The target is UPF0102 protein SAMN05421779_104404 from Rhodospirillales, or possibly one domain of it: MIETPPTADSKGRRAENVAALTLRFLGWQIEARRFTSGRGSGAGEVDLVARKGPVLAFIEVKARPTTTEALEAVTADQRQRIARAAEGWIAKHPSDAQAQIRFDVIAVPASGRPLHLADAWRPEPEDSAKPRERWRGFAQNT

The starting binder is a nanobody: DVQLVESGGGLVQPGGSLRLSCAASESIFSFLLMAWYRQGPGEQRELVAVIFSSGKTIYADSVKGRFTISRDNAKNMVYLLMSNLRPEDTAVYYCNRSKNSPWGQGTQVTVSS

This is the structural model for those sequences.
């Protein structure tokens, strides 16, 4: 039997814990961690669901030194899964249909404070014919 | 800001049908969802139906199987097809989006018994 080394999941879990703590320090309420919805190829997943005032953010956390690198690490497939998680959240919490829904990225460097890229990307419309362009949000020091 | 204009309401008999329209002044399809709400006399505004950018839909239990939400990207329109209407569906109907947008005037639906 081959034993595996510590996985990327354990690194990601550590980065997620750091991000969640930082968000709470800055006044965010963590509504869920590792939220999942649906099944199979239609499944949604996101690292954090957090609220501050009118904003409801679906947040992906990446162990990267910069927000640019963290955003680049969120693949198109992951963005699709995160959008499905947001749909699943609204299905369970219909009053949140009126929230300011946002898709954020948090970079967690090996040293230094996490960097929060607000409004990092937006889901592509079902019928969009034009290429989706990457949106750049605003970095927030934590 | 996006302006949203509701239309298509009217007086209809129980069991009848209406199609409501929501016209937007600019593209509405870069956001996660669009929704219909309604407010009956003396009541709070309630969610009726949601359509996501993916095309998935959600309905309030009271309207499931009778109402259909849809959208037309080319026309910047969202629709609510209401079938088998009941007196309790009498309300002002509003469309809105996932961001905090001002409410429009709405469109009155009256189902007389």
């Amino acid at each position: 039997m081959i034993e595996t080394p510590p996985t990327a999941d354990s690194k990601g879990r550590r980065a997620e814990n750091v991000a969640a703590l930082t968000l709470r320090f800055l006044g965010w309420q963590i509504e869920a961690r590792r939220f999942t919805s649906g099944r199979g190829s239609g499944a949604g997943e996101v690292d954090l669901v957090a609220r501050k005032g009118p904003v409801l953010a679906f947040i992906e956390v990446k162990a990267r030194p910069t927000t640019t690198e963290a955003l680049e690490a969120v693949t198109a497939d992951q963005r699709q899964r995160i959008a499905r998680a947001a749909e699943g959240w609204i299905a369970k919490h219909p009053s949140d249909a009126q929230a300011q829904i946002r898709f954020d990225v948090i970079a967690v460097p090996a040293s230094g404070r996490p960097l929060h890229l607000a409004d990092a990307w937006r889901p592509e419309p079902e019928d969009s014919a034009k290429p989706r362009e990457r949106w750049r949000g605003f970095a927030q020091n934590t | 800001d996006v302006q949203l204009v509701e239309s298509g309401g009217g007086l209809v008999q129980p069991g009848g049908s209406l199609r409501l329209s929501c016209a937007a002044s600019e593209s509405i399809f870069s956001f996660l969802l669009m929704a219909w709400y309604r407010q009956g006399p003396g009541e709070q505004r309630e969610l009726v139906a949601v359509i996501f950018s993916s095309g998935k839909t959600i309905y309030a239990d009271s309207v499931k199987g009778r109402f259909t939400i849809s959208r037309d990207n080319a026309k910047n329109m969202v629709y609510l097809l209401m079938s088998n209407l009941r007196p309790e569906d009498t309300a002002v109907y509003y469309c809105n989006r996932s961001k905090n947008s001002p409410w429009g005037q709405g469109t009155q639906v009256t189902v007389s018994s």

The site spans a helical surface of the target, including E87, I90 and A91, the strand residue I101, and a loop carrying P125 and E126. The nanobody's CDR2 meets the helical surface and the loop, while its CDR1 reaches all three parts. Its framework residues Y37 and L47 rest on target Q98 and P94, respectively.

Residues are numbered sequentially along each chain, without an antibody scheme, and every edit is made to the binder. All structures and effects on binding are computed, not measured. The starting design is the first running best.

Does I58V undermine what the running best already does well against the target?

Yes, predicted binding weakens. In CDR2, I58 lies against target I90 and A91, whereas valine, one carbon shorter, reaches only A91. The lost hydrophobic contact probably explains the decline, and I58 stays.

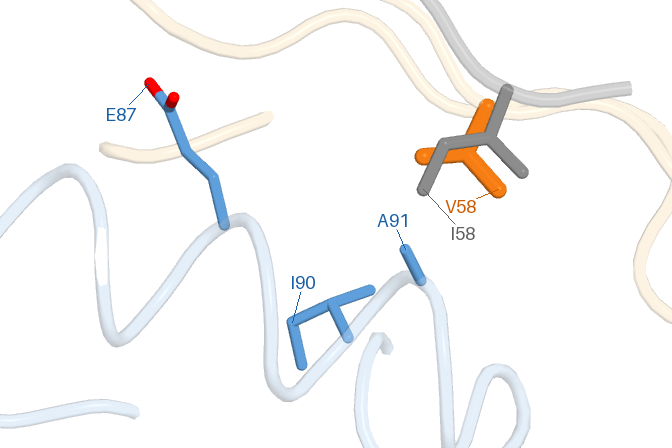
I58V beside target E87, I90 and A91, with the old side chain gray, the new one orange and the target's residues blue. Only one of the repeated predictions is pictured each time, with dashes for its possible hydrogen bonds; the discussion ignores those that don't recur across predictions.

In which direction do L32V and L33I together push binding?

Downward, in the prediction. Within CDR1, V32 keeps leucine's contact with target I101 and adds F103 and P123, while I33 holds target A97 but lets go of I90. That loss may outweigh the gains, though the effects of these two β-branched residues cannot be separated. Neither edit is kept.

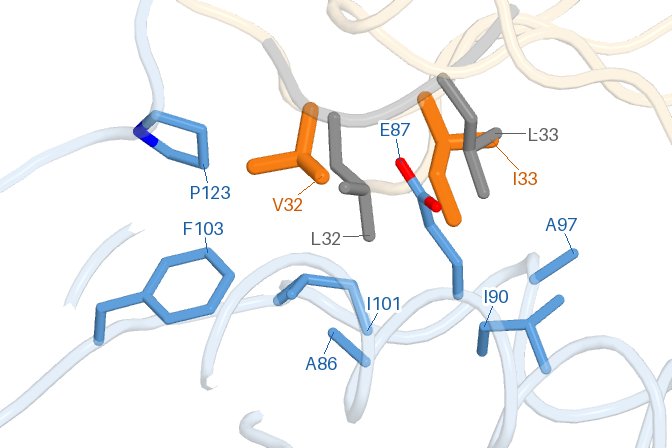
L32V and L33I with target A86, E87, I90, A97, I101, F103 and P123.

How would F52H change the interaction with the target?

It would be expected to weaken it greatly. F52 in CDR2 rests against target E87 and I90, and with histidine there the binder cannot be placed reliably. A smaller, more polar ring plausibly makes a poorer partner for I90, so the running best keeps F52.

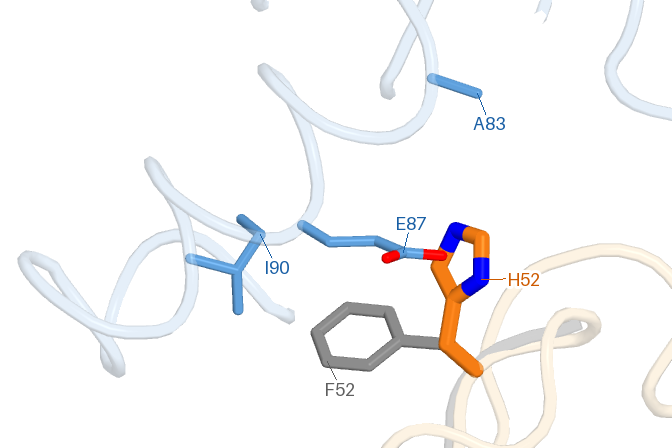
F52H laid onto the earlier design's pose, near target A83, E87 and I90.

Does pairing F52M with I58V undermine the running best?

Yes, modelled binding falls sharply. Binder F52 and I58 both touch target I90, and this design trades the ring for a flexible chain while shortening the isoleucine. No dependable pose emerges to show new contacts. I58V alone costs less, which suggests that methionine adds to the damage. Both edits are dropped.

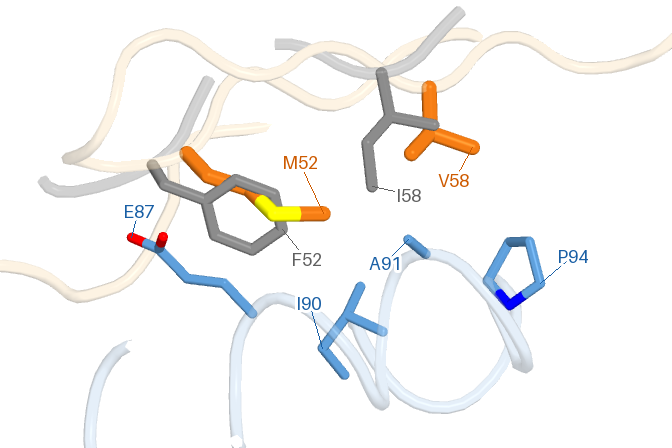
F52M and I58V with target E87, I90, A91 and P94.

In which direction does L32F push binding?

Upward, by a large predicted margin. Where L32 touches only target I101, F32 also reaches A86, E87, F103 and P123, and binder S98 now meets target I101 as well. The broad, nonpolar ring seems to fill a space between helix, strand and loop that leucine leaves partly empty. This design becomes the running best.

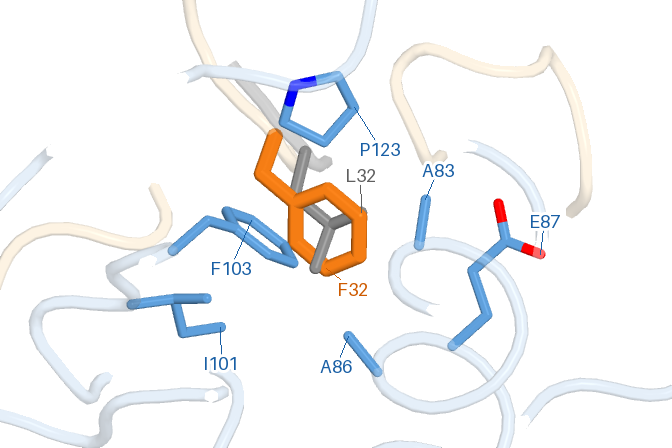
L32F among target A83, A86, E87, I101, F103 and P123.

How would F32Y with F52P change the interaction?

It would weaken it severely, according to the prediction, leaving the binder's placement uncertain. Tyrosine adds a hydroxyl to the ring that sits against target I101 and F103. Proline removes the ring that covers target I90 and constrains the CDR2 backbone. Either could be responsible, and both phenylalanines remain.

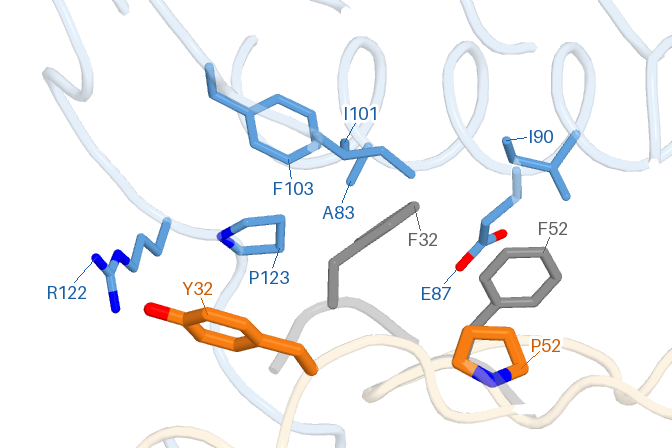
F32Y and F52P laid onto the earlier design's pose, with target E87, I90, I101, F103 and P123.

Does F52Y undermine the running best's hold on the target?

Yes, the computed loss is large. Tyrosine preserves the ring that meets target E87 and I90 and adds only a hydroxyl, yet no trustworthy pose results. There may be no room or hydrogen-bond partner for that group, although no contacts are available to confirm it. F52 stays.

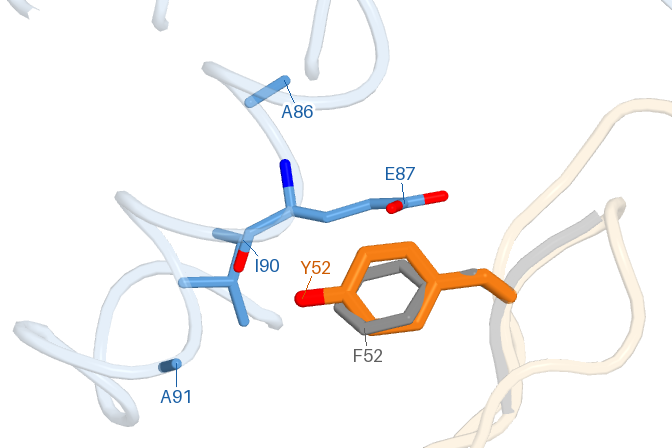
F52Y laid onto the earlier design's pose, beside target A86, E87, I90 and A91.

Which way does S54L push binding?

Steeply downward, as modelled. S54 in CDR2 hydrogen-bonds to target E87, while leucine can only lean against E87 and P125. Binder K56 gains packing on E87, but binder S53 loses its backbone hydrogen bond to target E126, and binder W103 leaves target Q98. Replacing a carboxylate's polar partner with a bulky hydrocarbon is a likely cost. The edit is discarded.

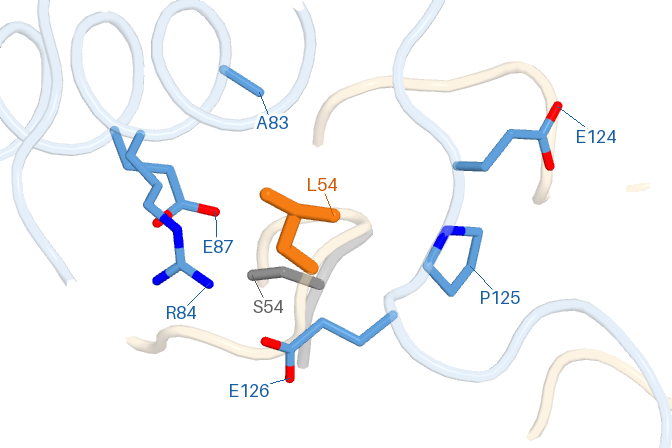
S54L with target A83, R84, E87, E124, P125 and E126.

How would F32S change the interaction with the target?

It is predicted to weaken it greatly. Of the target residues around F32, serine retains only F103. The pose shifts, and binder K99 gains packing and a backbone hydrogen bond with target Q98, while binder L33, L47 and S98 part from target I90, P94 and I101, respectively. Serine appears too small and polar to replace the ring, so F32 stays.

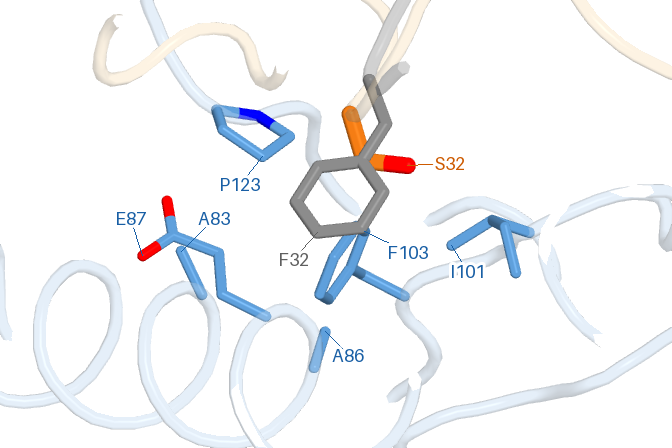
F32S among target A83, A86, E87, I101, F103 and P123.

Do F32L and S53N undermine what the running best does well?

Yes, expected binding declines. In a shifted pose, L32 touches target A86, I101 and F103 but misses E87 and P123. In CDR2, N53 rests on target P125, and the backbone bond to E126 is gone. Undoing the earlier gain at position 32 could account for the result, leaving asparagine's own effect unknown. Neither edit carries forward.

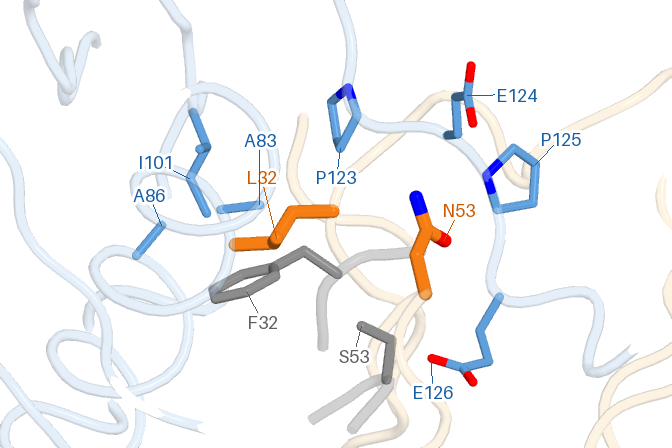
F32L and S53N with target A86, I101, P123, E124, P125 and E126.

In which direction does F52L push binding?

Far downward in the prediction, with no reliable arrangement of the complex. Leucine is nonpolar too, so hydrophobicity alone seems insufficient here. The surface formed by target E87 and I90 probably suits the flat shape and reach of phenylalanine, which is retained.

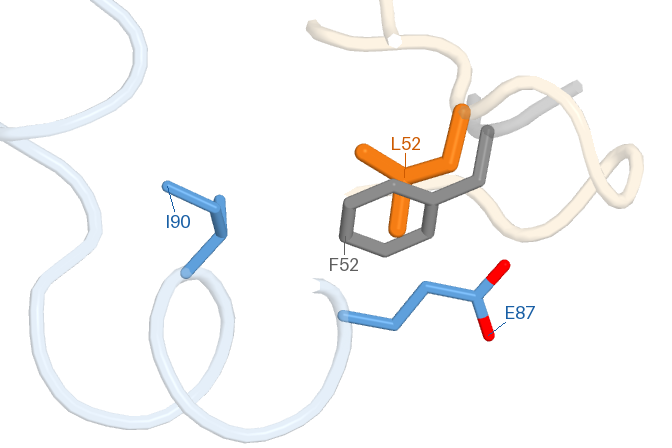
F52L beside target E87 and I90.

How would F32N change the interaction?

It would be expected to weaken it sharply. N32 hydrogen-bonds to the backbone of target I101 and touches F103, but gives up the ring's contacts with A86, E87 and P123. Binder L33 also loses target I90. The new bond apparently cannot repay the lost packing, and the running best is unchanged.

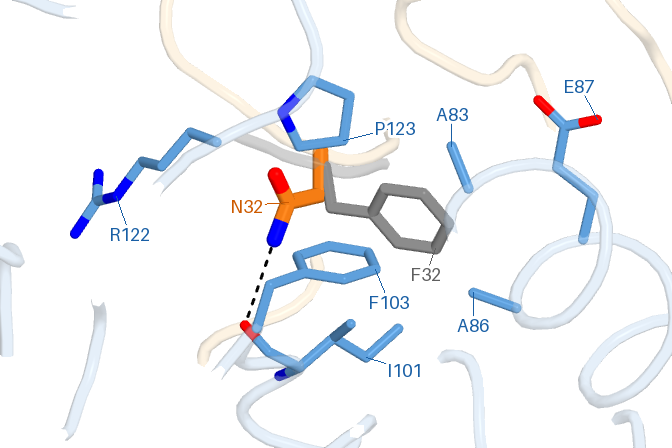
F32N with target A86, E87, I101, F103, R122 and P123.

Does N100Y undermine what the running best already does well?

No, it builds on it, improving predicted binding. In CDR3, N100 makes a backbone hydrogen bond with target Q98, whereas Y100 lies against target P54, A99 and Q100. The large ring's wider coverage probably supplies the gain, though the pose also shifts.

Binder L33 trades target I90 for I101, binder V50 meets target A97, and binder L47 and S98 lose target P94 and I101, respectively. Binder R97 also approaches target R122, a possible repulsion. The running best now carries L32F and N100Y.

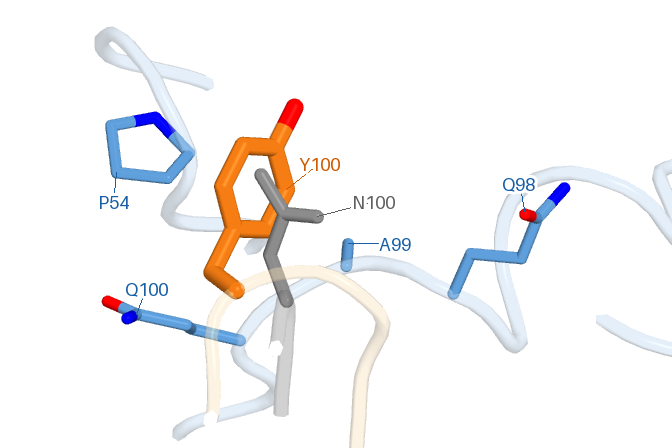
N100Y beside target P54, Q98, A99 and Q100.

Which way does L33G push binding?

Strongly downward, as computed. L33 in CDR1 sits against target A97 and I101. With glycine, the binder adopts a different pose, in which G33 forms a backbone hydrogen bond with target P123. Removing the side chain and loosening the backbone likely takes away a support for the earlier orientation. L33 stays.

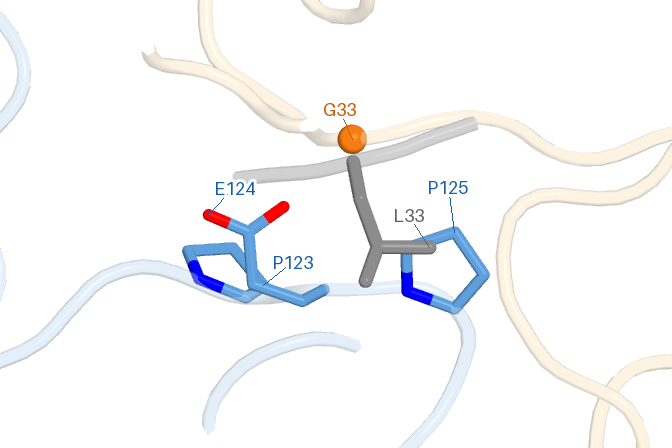
L33G with the old binder laid onto the new pose, near target P123, E124 and P125.

How would S98H change the interaction with the target?

It likely wouldn't, since predicted binding is about the same. S98 in CDR3 touches target Q100, and histidine adds Q98 and A99. Binder L47 gains target P94 and A97, but binder V50 loses target A97 and binder Y100 loses target A99. These gains and losses may cancel, and the running best keeps S98.

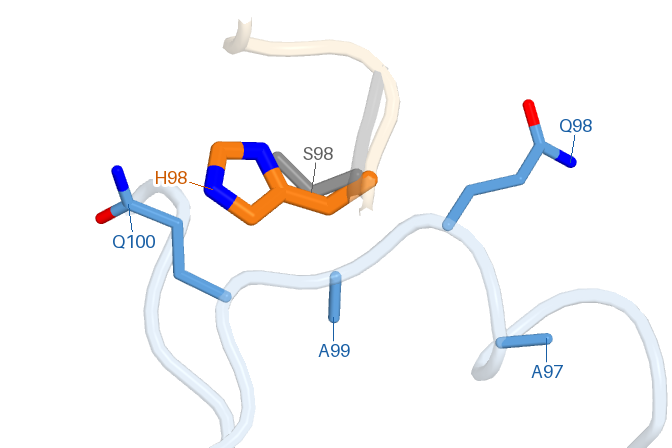
S98H with target A97, Q98, A99 and Q100.

Do I58N and Y100R together undermine the running best?

Yes, modelled binding drops steeply, and the pose is too uncertain to read. Asparagine puts a polar group where I58 meets target I90 and A91. Arginine puts a flexible, charged chain where Y100 meets target P54, A99 and Q100. Either could disrupt packing, and neither is kept.

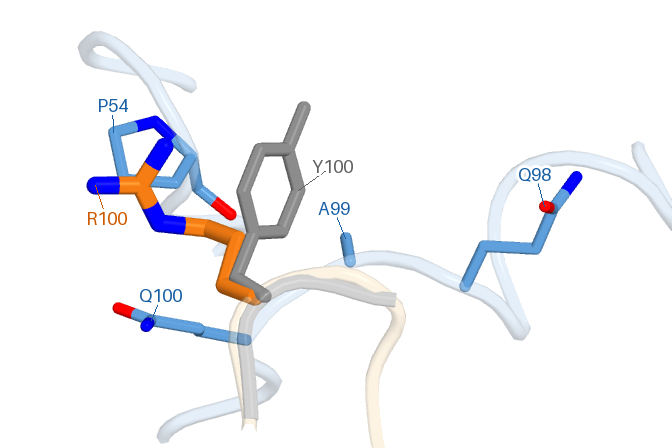
Y100R laid onto the earlier design's pose, near target P54, Q98, A99 and Q100.

In which direction does F29L push binding?

Nowhere much; predicted binding stays put. Both side chains at this CDR1 position touch target P125, suggesting that the ring is dispensable. As the pose shifts, binder L47 gains target P94 and A97, binder V50 leaves A97, and binder R97 moves away from target R122. With no clear net benefit, the edit is not adopted.

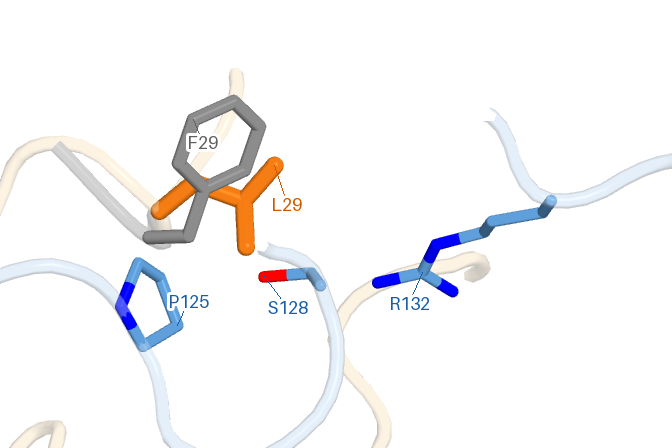
F29L with target P125, S128 and R132.

How would F29T with S53V change the interaction?

It would strengthen it, the prediction indicates. T29 preserves the contact with target P125. V53 gives up serine's backbone hydrogen bond to target E126 and lies along P123, E124 and P125, while binder V50 loses target A97. Valine's nonpolar surface may suit this proline-rich loop, but neither edit is tried alone, so the credit belongs to the pair. Both are kept.

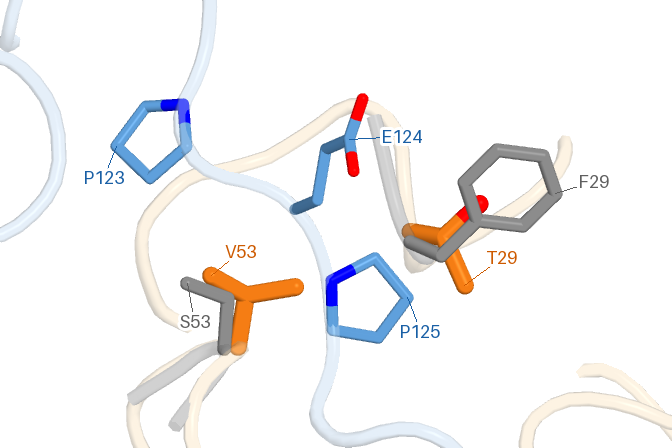
S53V and F29T beside target P123, E124 and P125.

The best design overall combines F29T, L32F, S53V and N100Y. It has a confidently modelled interface and is predicted to bind far better than the start: DVQLVESGGGLVQPGGSLRLSCAASESITSFFLMAWYRQGPGEQRELVAVIFVSGKTIYADSVKGRFTISRDNAKNMVYLLMSNLRPEDTAVYYCNRSKYSPWGQGTQVTVSS

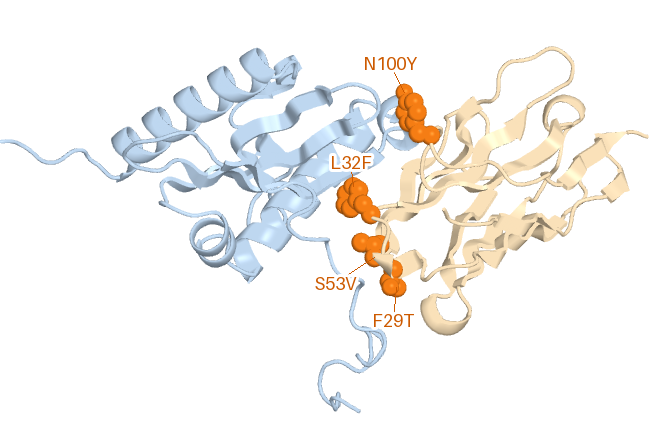
The whole final complex, with the target pale blue, the binder pale orange and the side chains that differ from the start as orange spheres.

Against this target, the predictions favor a binder built around two phenylalanines. F32 spans target A86, E87, I101, F103 and P123, where leucine does less well and small polar residues fare badly. F52 covers target E87 and I90, and even tyrosine, histidine or leucine there brings a large predicted loss. Nonpolar side chains with enough reach support these rings, with L33 against target A97 and I101, and I58 against target I90 and A91. Target E87 also has polar partners, a hydrogen bond from binder S54 and a salt bridge from binder K56, though K56 is never edited.

Around that core, the predictions favor tyrosine at binder position 100, against target P54, A99 and Q100, and valine at 53 paired with threonine at 29, along the target's P123 to P125 loop. Binder positions 29 and 98 tolerate some variety. The edits to avoid are those that replace either central phenylalanine, strip the side chain from position 33, shorten I58, or put a bulky nonpolar residue in place of S54.